# Designing a nanobody against a CFEM domain protein

The target is an extracellular membrane CFEM domain-containing protein from Zymoseptoria tritici.

Target sequence: MKLAALFVLAAAGAALADKAGYYCAGLTGPQFDGICAQLKQQKSSRTSGVCCPYAGHLVELRKACENAKSDESTSLHPIPPTEDSGCD

Starting nanobody, numbered sequentially along the chain: QVQLQESGGGLVQPGGSLRLSCAASGSIRRILRNGWYRQAPGKQREQVATIDYAGTTNYADSVKGRFTISRDNAKNTVYLQMNSLKPEDTAVYYCNAVVITPSRHVEHSWGQGTQVTVSS

Folding the sequences together gives this model.
Amino acid sequence: MKLAALFVLAAAGAALADKAGYYCAGLTGPQFDGICAQLKQQKSSRTSGVCCPYAGHLVELRKACENAKSDESTSLHPIPPTEDSGCD
Amino acid sequence: QVQLQESGGGLVQPGGSLRLSCAASGSIRRILRNGWYRQAPGKQREQVATIDYAGTTNYADSVKGRFTISRDNAKNTVYLQMNSLKPEDTAVYYCNAVVITPSRHVEHSWGQGTQVTVSS
Repeated sequence: MKLAALFVLAAAGAALADKAGYYCAGLTGPQFDGICAQLKQQKSSRTSGVCCPYAGHLVELRKACENAKSDESTSLHPIPPTEDSGCD
Repeated sequence: QVQLQESGGGLVQPGGSLRLSCAASGSIRRILRNGWYRQAPGKQREQVATIDYAGTTNYADSVKGRFTISRDNAKNTVYLQMNSLKPEDTAVYYCNAVVITPSRHVEHSWGQGTQVTVSS
């Protein structure tokens, strides 16, 4: 049984939702894919520029996105729930 | 590719108003986020206002209460209503969109900019 239920809040098992996908506003797809890989998080299977952080790694991913550029605002945002993020 | 075209800039007196428009064209699977940015001569480009897919807005402190971002999804057009304009609002205004393309890439697109000049 696939229990890939991951909500940022408190996914304590049981939920049957796909992993959340995120993009970094202000970075190109390749730039954010690189950050995702450097942090050893899962890249989206369907959408370039989308990162699928493992449980407990969202804060690390957000920090990496927000610190990616010193002279420009960058911010981490979820892929809309109505869009297939490709995160399992 | 998404093309963005700004319009509505111009010369206006202090206290006046302008409405900027940003029309998106091309192939888009999903618009994730729109924004307005500005750059004055000799300064870094700054974020002015953003609106996400759910309609949640954010504004720079310097424009809160005076500027309003809005979107017409039927026209793929984003607006910036600028009221109570001040000389320090003088800048080139750029629109931005973050999209998912039909080939499933997250991409950022920028307009070429429109000049806003606030002067007596």

All structures and binding outcomes described here are computed predictions, not measurements.

## Trial 1: His108 to Tyr

Changing the binder's His108 to Tyr, in CDR3, is predicted to improve binding over the starting design. Histidine packs against target Ala25, Gly26 and Leu27 and hydrogen-bonds to the backbone of the latter two. Tyrosine keeps the Gly26 bond, shifts its packing to Gly26 through Thr28, and reaches far enough to hydrogen-bond with target Lys69.

The longer aromatic side chain may suit this loop better, although contacts also move elsewhere: binder Arg29 and Arg30 gain salt bridges to target Asp84, while Arg30 loses its bonds to Thr82 and Glu83. This design becomes the reference, the best so far, on which further changes are made.

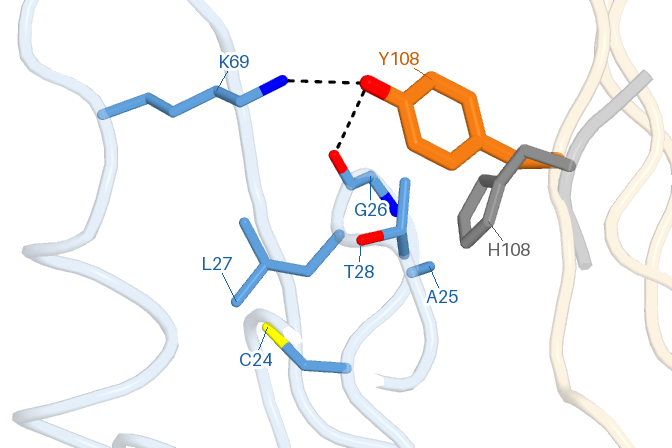
His108 to Tyr near target Gly26, Leu27, Thr28 and Lys69, with the old side chain in gray, the new one in orange and target residues in blue. Throughout, dashed lines are the polar contacts of just the one model drawn; the discussion ignores those that don't recur across predictions.

## Trial 2: Val106 to Tyr

With Val106 changed to Tyr in CDR3, predicted affinity falls sharply. Valine packs against target Tyr23 and Gly49, and its backbone hydrogen-bonds to the backbones of Gly29 and Ser48. The variant cannot be placed reliably on the target, so its contacts are unknown. A large ring plausibly does not fit where the two main chains come so close. Valine stays.

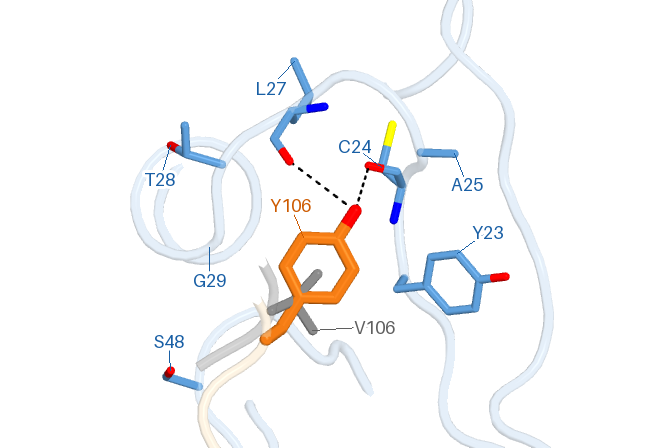
Val106 to Tyr, with target Tyr23, Gly29 and Ser48.

## Trial 3: His105 to Ser

The change of His105 to Ser, also in CDR3, is predicted to be helpful. Histidine rests against target Ser48, whereas serine only grazes Gly29, Pro30 and Ser48. The gain therefore comes without any substantial new contact. One possibility is that a small side chain lets the neighbouring binder backbone settle more easily against the target. Ser105 joins Tyr108 in the reference.

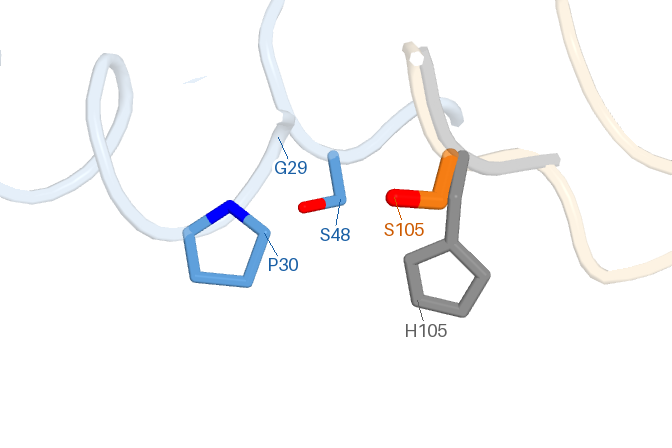
His105 to Ser, with target Gly29, Pro30 and Ser48.

## Trial 4: Tyr108 to Met

When Tyr108 is changed to Met, predicted binding is essentially unchanged. Methionine gives up the hydrogen bonds to target Gly26 and Lys69 and packs against Ala25 and Gly26. Those bonds are apparently not indispensable, perhaps because a flexible, nonpolar chain can compensate by moulding itself to the surface. The reference keeps tyrosine.

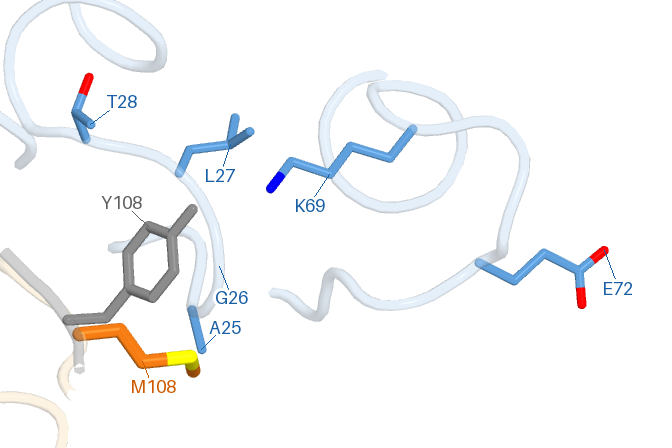
Tyr108 to Met, with target Ala25, Gly26 and Lys69.

## Trial 5: Tyr108 to Ile

Changing Tyr108 to Ile is predicted to impair binding. Isoleucine also loses the hydrogen bonds, but it packs only on target Gly26, without methionine's contact with Ala25. Being shorter and branched near the backbone, it probably cannot spread along the target in the same way. Hydrophobicity alone is not enough, and the change is dropped.

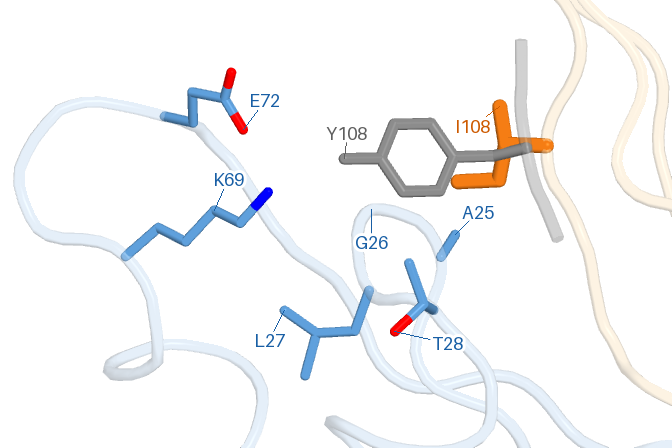
Tyr108 to Ile, with target Gly26, Leu27, Thr28 and Lys69.

## Trial 6: Tyr53 to Trp

In CDR2, changing Tyr53 to Trp is predicted to be harmless, though no better. Tyrosine lies against target Pro80. The larger indole covers Ile79, Pro80 and Pro81 and hydrogen-bonds to the backbone of Pro78. Aromatic rings generally pack well on prolines, but the contacts do not explain why the extra coverage brings no gain. Tyr53 remains.

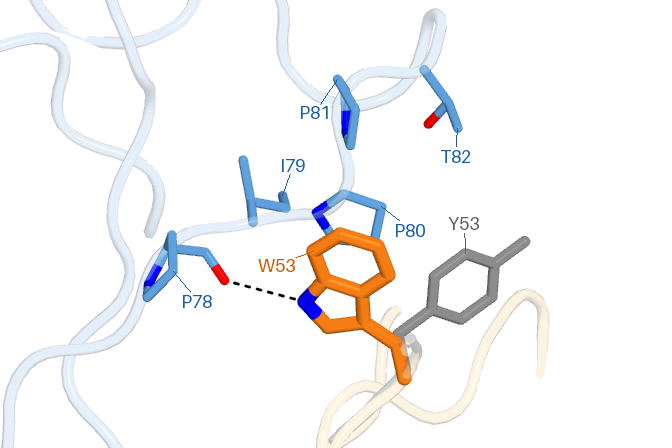
Tyr53 to Trp, with target Pro78, Ile79, Pro80 and Pro81.

## Trial 7: Arg33 to Gln

Predicted binding is reduced when Arg33 in CDR1 is changed to Gln. Arginine both packs on and hydrogen-bonds to target His77. The shorter glutamine makes only glancing contact with Tyr23, Ala25 and His77. Losing a firm contact with the histidine is the likely cost, although this trial cannot separate the packing from the hydrogen bond. Arginine is retained.

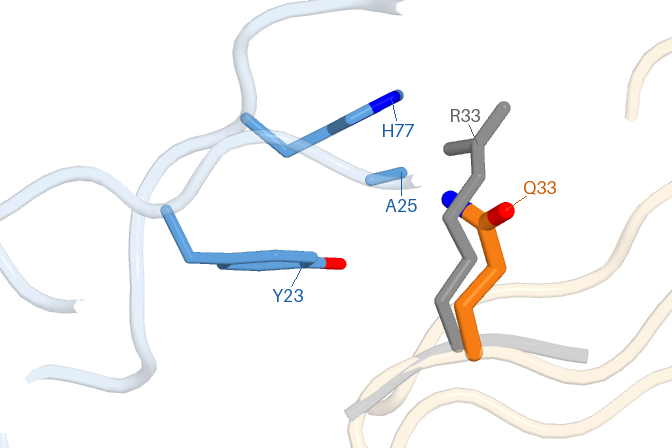
Arg33 to Gln, with target Tyr23, Ala25 and His77.

## Trial 8: Val106 to Asn

The design with Val106 changed to Asn is far inferior by the score. As with tyrosine, no dependable bound arrangement emerges. Asparagine is close to valine in size, so bulk cannot account for both results. The site probably needs a side chain that is both compact and nonpolar, and valine's branched shape may also favor the extended backbone that bonds to target Gly29 and Ser48. The reference is unaltered.

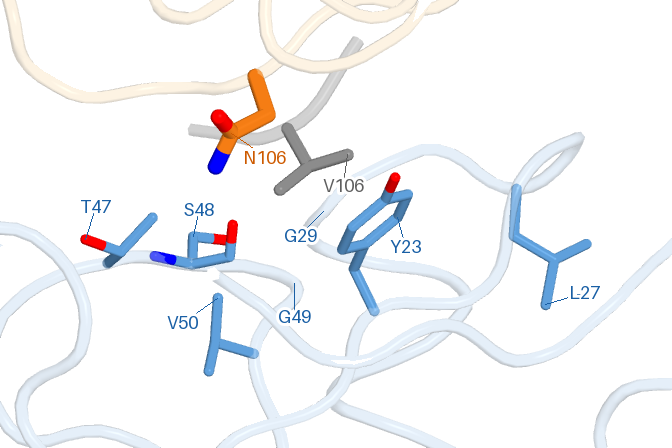
Val106 to Asn, with the variant laid onto the earlier design's pose near target Tyr23, Gly29, Ser48 and Gly49.

## Trial 9: Leu32 to Gln

Changing Leu32 to Gln in CDR1 is predicted to be harmful. Leucine packs against both Tyr23 and Pro80 of the target, while glutamine keeps only Tyr23. Other packing loosens too: binder Tyr53 leaves Pro80, and binder Ile100 leaves Thr47. A polar amide seems a poor substitute for leucine between these largely nonpolar rings, and it is not carried forward.

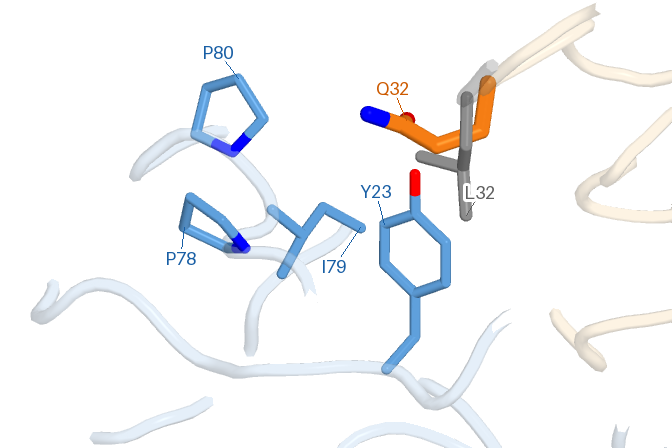
Leu32 to Gln, with target Tyr23 and Pro80.

## Trial 10: Tyr53 to Phe

Changing Tyr53 to Phe leaves predicted affinity about level. Phenylalanine keeps the contact with target Pro80 and adds Ile79 and Pro81. Together with the tryptophan result, this suggests that the hydroxyl is dispensable and that any of these aromatic rings serves the proline-rich stretch. The reference still carries tyrosine.

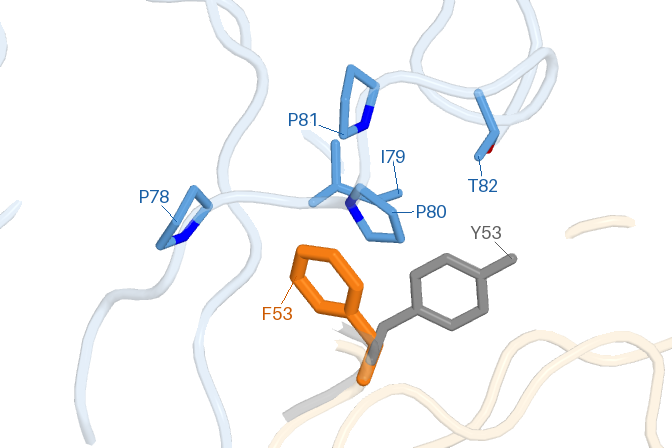
Tyr53 to Phe, with target Ile79, Pro80 and Pro81.

## Trial 11: Ile100 to Phe

A change from Ile100 to Phe in CDR3 is predicted to impair binding severely. Isoleucine packs on target Thr47 and Asp84; phenylalanine keeps Thr47 but trades Asp84 for Glu83. Binder Arg29 also loses its packing and salt bridge with Asp84, and binder Arg30 comes away from Thr82. The bulky ring may displace the target's acidic loop from these arginines. Isoleucine stays.

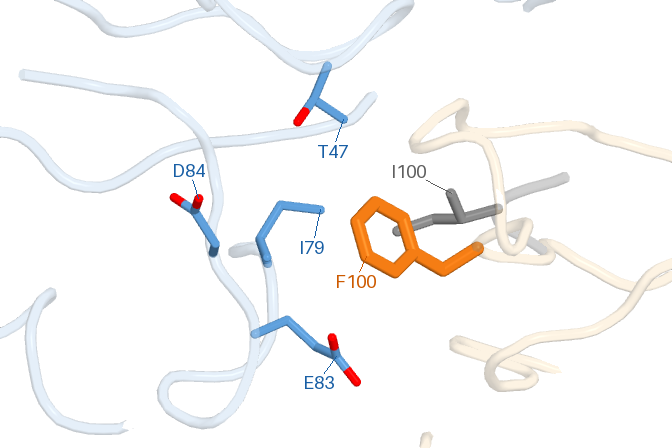
Ile100 to Phe, with target Thr47, Glu83 and Asp84.

## Trial 12: Arg104 to Lys

Changing Arg104 to Lys in CDR3 is predicted to be neutral. Arginine forms a salt bridge with target Asp84 and packs on Arg46, despite their like charges. Lysine loses both contacts, remains near that positive charge, and keeps the main-chain hydrogen bond to Ser48. The backbone may thus matter more here than the side chain. The change is not adopted.

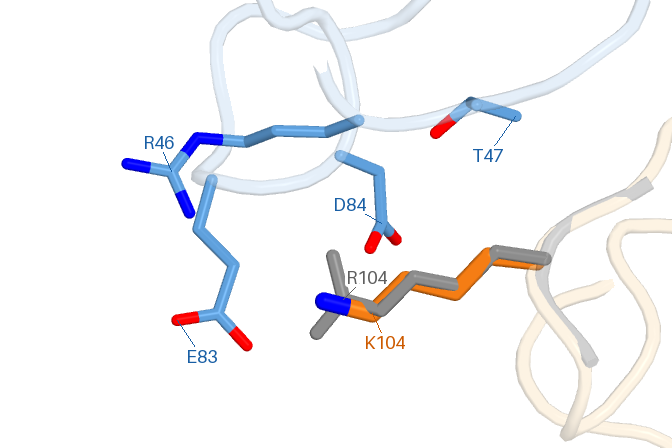
Arg104 to Lys, with target Arg46 and Asp84.

## Trial 13: Ile100 to Leu

Predicted affinity falls when Ile100 is changed to Leu. Leucine packs on target Glu83 in place of Thr47 and Asp84. As with phenylalanine, binder Arg29 loses its salt bridge to Asp84 and binder Arg30 leaves Thr82, although Arg30 finds new packing on Pro80 and Glu83. Leucine and isoleucine are isomers, so shape evidently matters as well as size. The reference keeps Ile100.

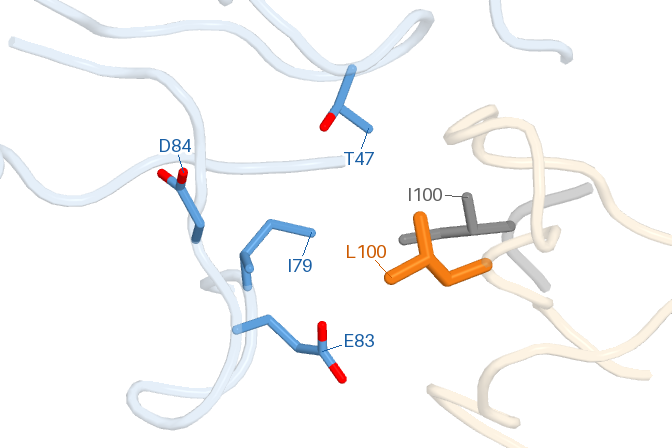
Ile100 to Leu, with target Thr47, Glu83 and Asp84.

## Trial 14: Arg33 to Leu

The change of Arg33 to Leu is predicted to be harmless, with no clear gain. Leucine cannot form arginine's hydrogen bond to target His77, but it still packs against that residue. Glutamine does neither and scores worse, which suggests that packing on the histidine counts for more than charge or hydrogen bonding. Arg33 remains.

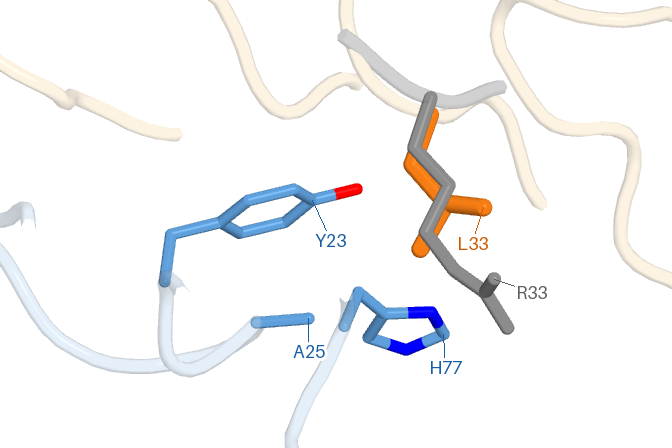
Arg33 to Leu, with target Tyr23, Ala25 and His77.

## Trial 15: Arg104 to Met

With Arg104 changed to Met, predicted binding is again about the same. Methionine packs on target Arg46, Thr47 and Asp84 and preserves the backbone bond to Ser48. Removing the charge ends both the salt bridge to Asp84 and this residue's repulsion with Arg46, though binder Arg29 now lies near Arg46. These effects may offset one another, and the reference keeps arginine.

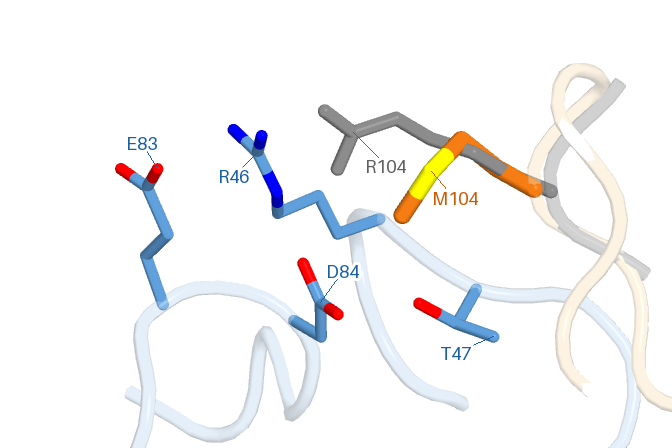
Arg104 to Met, with target Arg46, Thr47 and Asp84.

## Trial 16: Leu32 to Tyr

Changing Leu32 to Tyr greatly reduces predicted binding. Tyrosine keeps leucine's contacts with target Tyr23 and Pro80, adds Ile79 and Asp84, and hydrogen-bonds to Asp84. In CDR3, however, Val106 loses its backbone bond to target Gly29, and Tyr108 loses its bond to Gly26. The larger ring may wedge the binder out of position, so that local gains cost contacts elsewhere. Leucine stays.

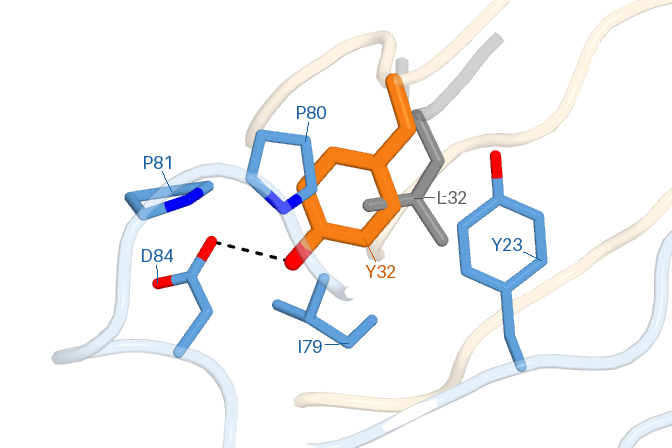
Leu32 to Tyr, with target Tyr23, Ile79, Pro80 and Asp84.

## Trial 17: Tyr108 to Trp

The design with Tyr108 changed to Trp is inferior by the score. Despite its size, tryptophan packs only on target Gly26, losing Leu27, Thr28 and tyrosine's hydrogen bonds. The broad, rigid indole probably cannot lie along the loop as tyrosine does or adapt as methionine can. Tyrosine is retained.

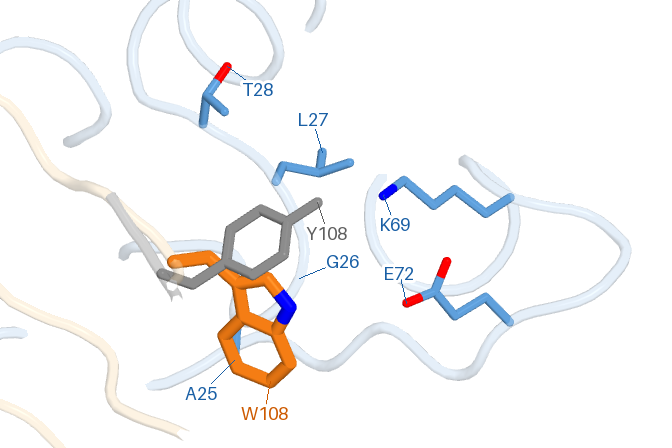
Tyr108 to Trp, with target Gly26, Leu27, Thr28 and Lys69.

## Trial 18: Glu107 to Asp

Predicted affinity rises when Glu107 in CDR3 is changed to Asp. Glutamate has no persistent contact with the target, and aspartate, which has the same charge on a shorter chain, only brushes Thr28. Binder Tyr108 even loses its hydrogen bond to the Gly26 backbone. The contacts do not explain this gain, which might reflect the conformation of the binder's own loop. Asp107 enters the reference.

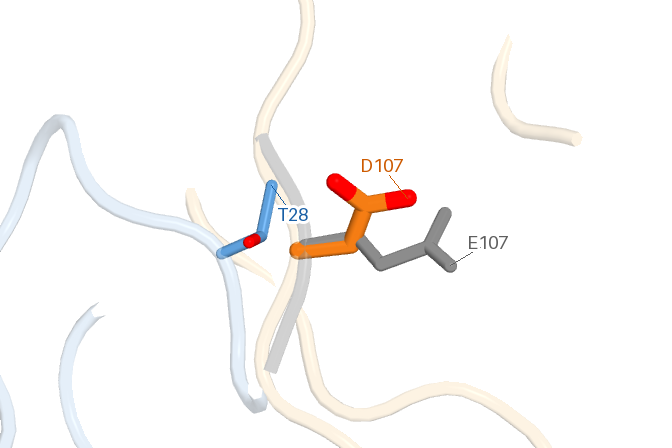
Glu107 to Asp, with target Thr28.

## Trial 19: Ser105 to Tyr

Changing Ser105 to Tyr is predicted to be harmful. Tyrosine packs on target Gly29 and Pro30, which serine hardly reaches, but the adjacent binder Val106 loses its packing on Tyr23. Serine outperforms both histidine and tyrosine here, suggesting that a ring at this position hinders the fit of its neighbours. Serine stays.

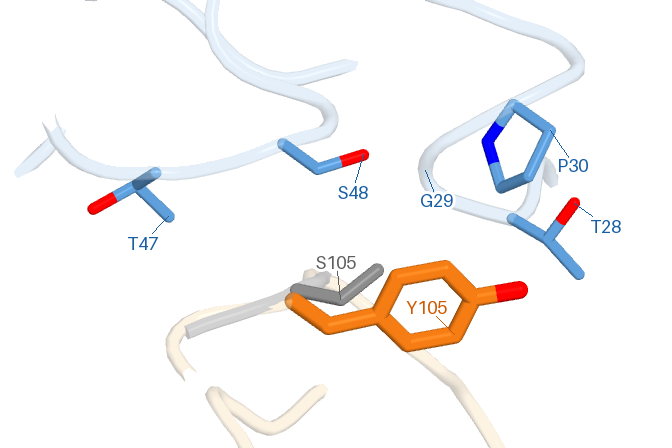
Ser105 to Tyr, with target Gly29, Pro30 and Ser48.

## The final design

The best design combines His108 to Tyr, His105 to Ser and Glu107 to Asp, all in CDR3. It is far superior to the starting design by the score, and its interface is predicted with confidence.

Final sequence: QVQLQESGGGLVQPGGSLRLSCAASGSIRRILRNGWYRQAPGKQREQVATIDYAGTTNYADSVKGRFTISRDNAKNTVYLQMNSLKPEDTAVYYCNAVVITPSRSVDYSWGQGTQVTVSS

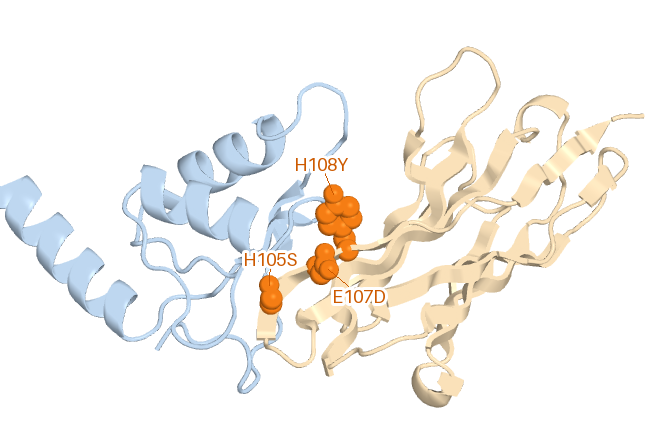
The final complex, with the target in pale blue, the binder in pale orange and the side chains that differ from the start as orange spheres.

## What this target wants from a binder

The predictions favor a closely fitted core of aliphatic side chains. Binder Val106 packs on target Tyr23 and Gly49 while its backbone bonds to Gly29 and Ser48. Binder Leu32 spans Tyr23 and Pro80, and binder Ile100 rests on Thr47 and Asp84. Aromatic replacements are predicted to be very harmful at all three positions. Polar amides at 32 or 106, and even leucine at 100, are also best avoided.

Around this core, the models favor a small residue such as serine at binder position 105, and aspartate over glutamate at 107. Position 108 suits tyrosine, which lies along target Gly26 to Thr28 and reaches Lys69; methionine does about as well, while histidine, isoleucine and tryptophan fall short. Binder Arg29 and Arg30 supply positive charge to the target's acidic Glu83 and Asp84, although neither arginine is itself varied.

Other binder positions allow more choice. Position 33 appears to need packing on target His77, which arginine or leucine provides and glutamine does not. Position 53 accepts tyrosine, phenylalanine or tryptophan against Pro80, and position 104 accepts arginine, lysine or methionine, each keeping the backbone bond to Ser48. Throughout, the predictions favor side chains that preserve their neighbours' fit over larger ones that add contacts at its expense.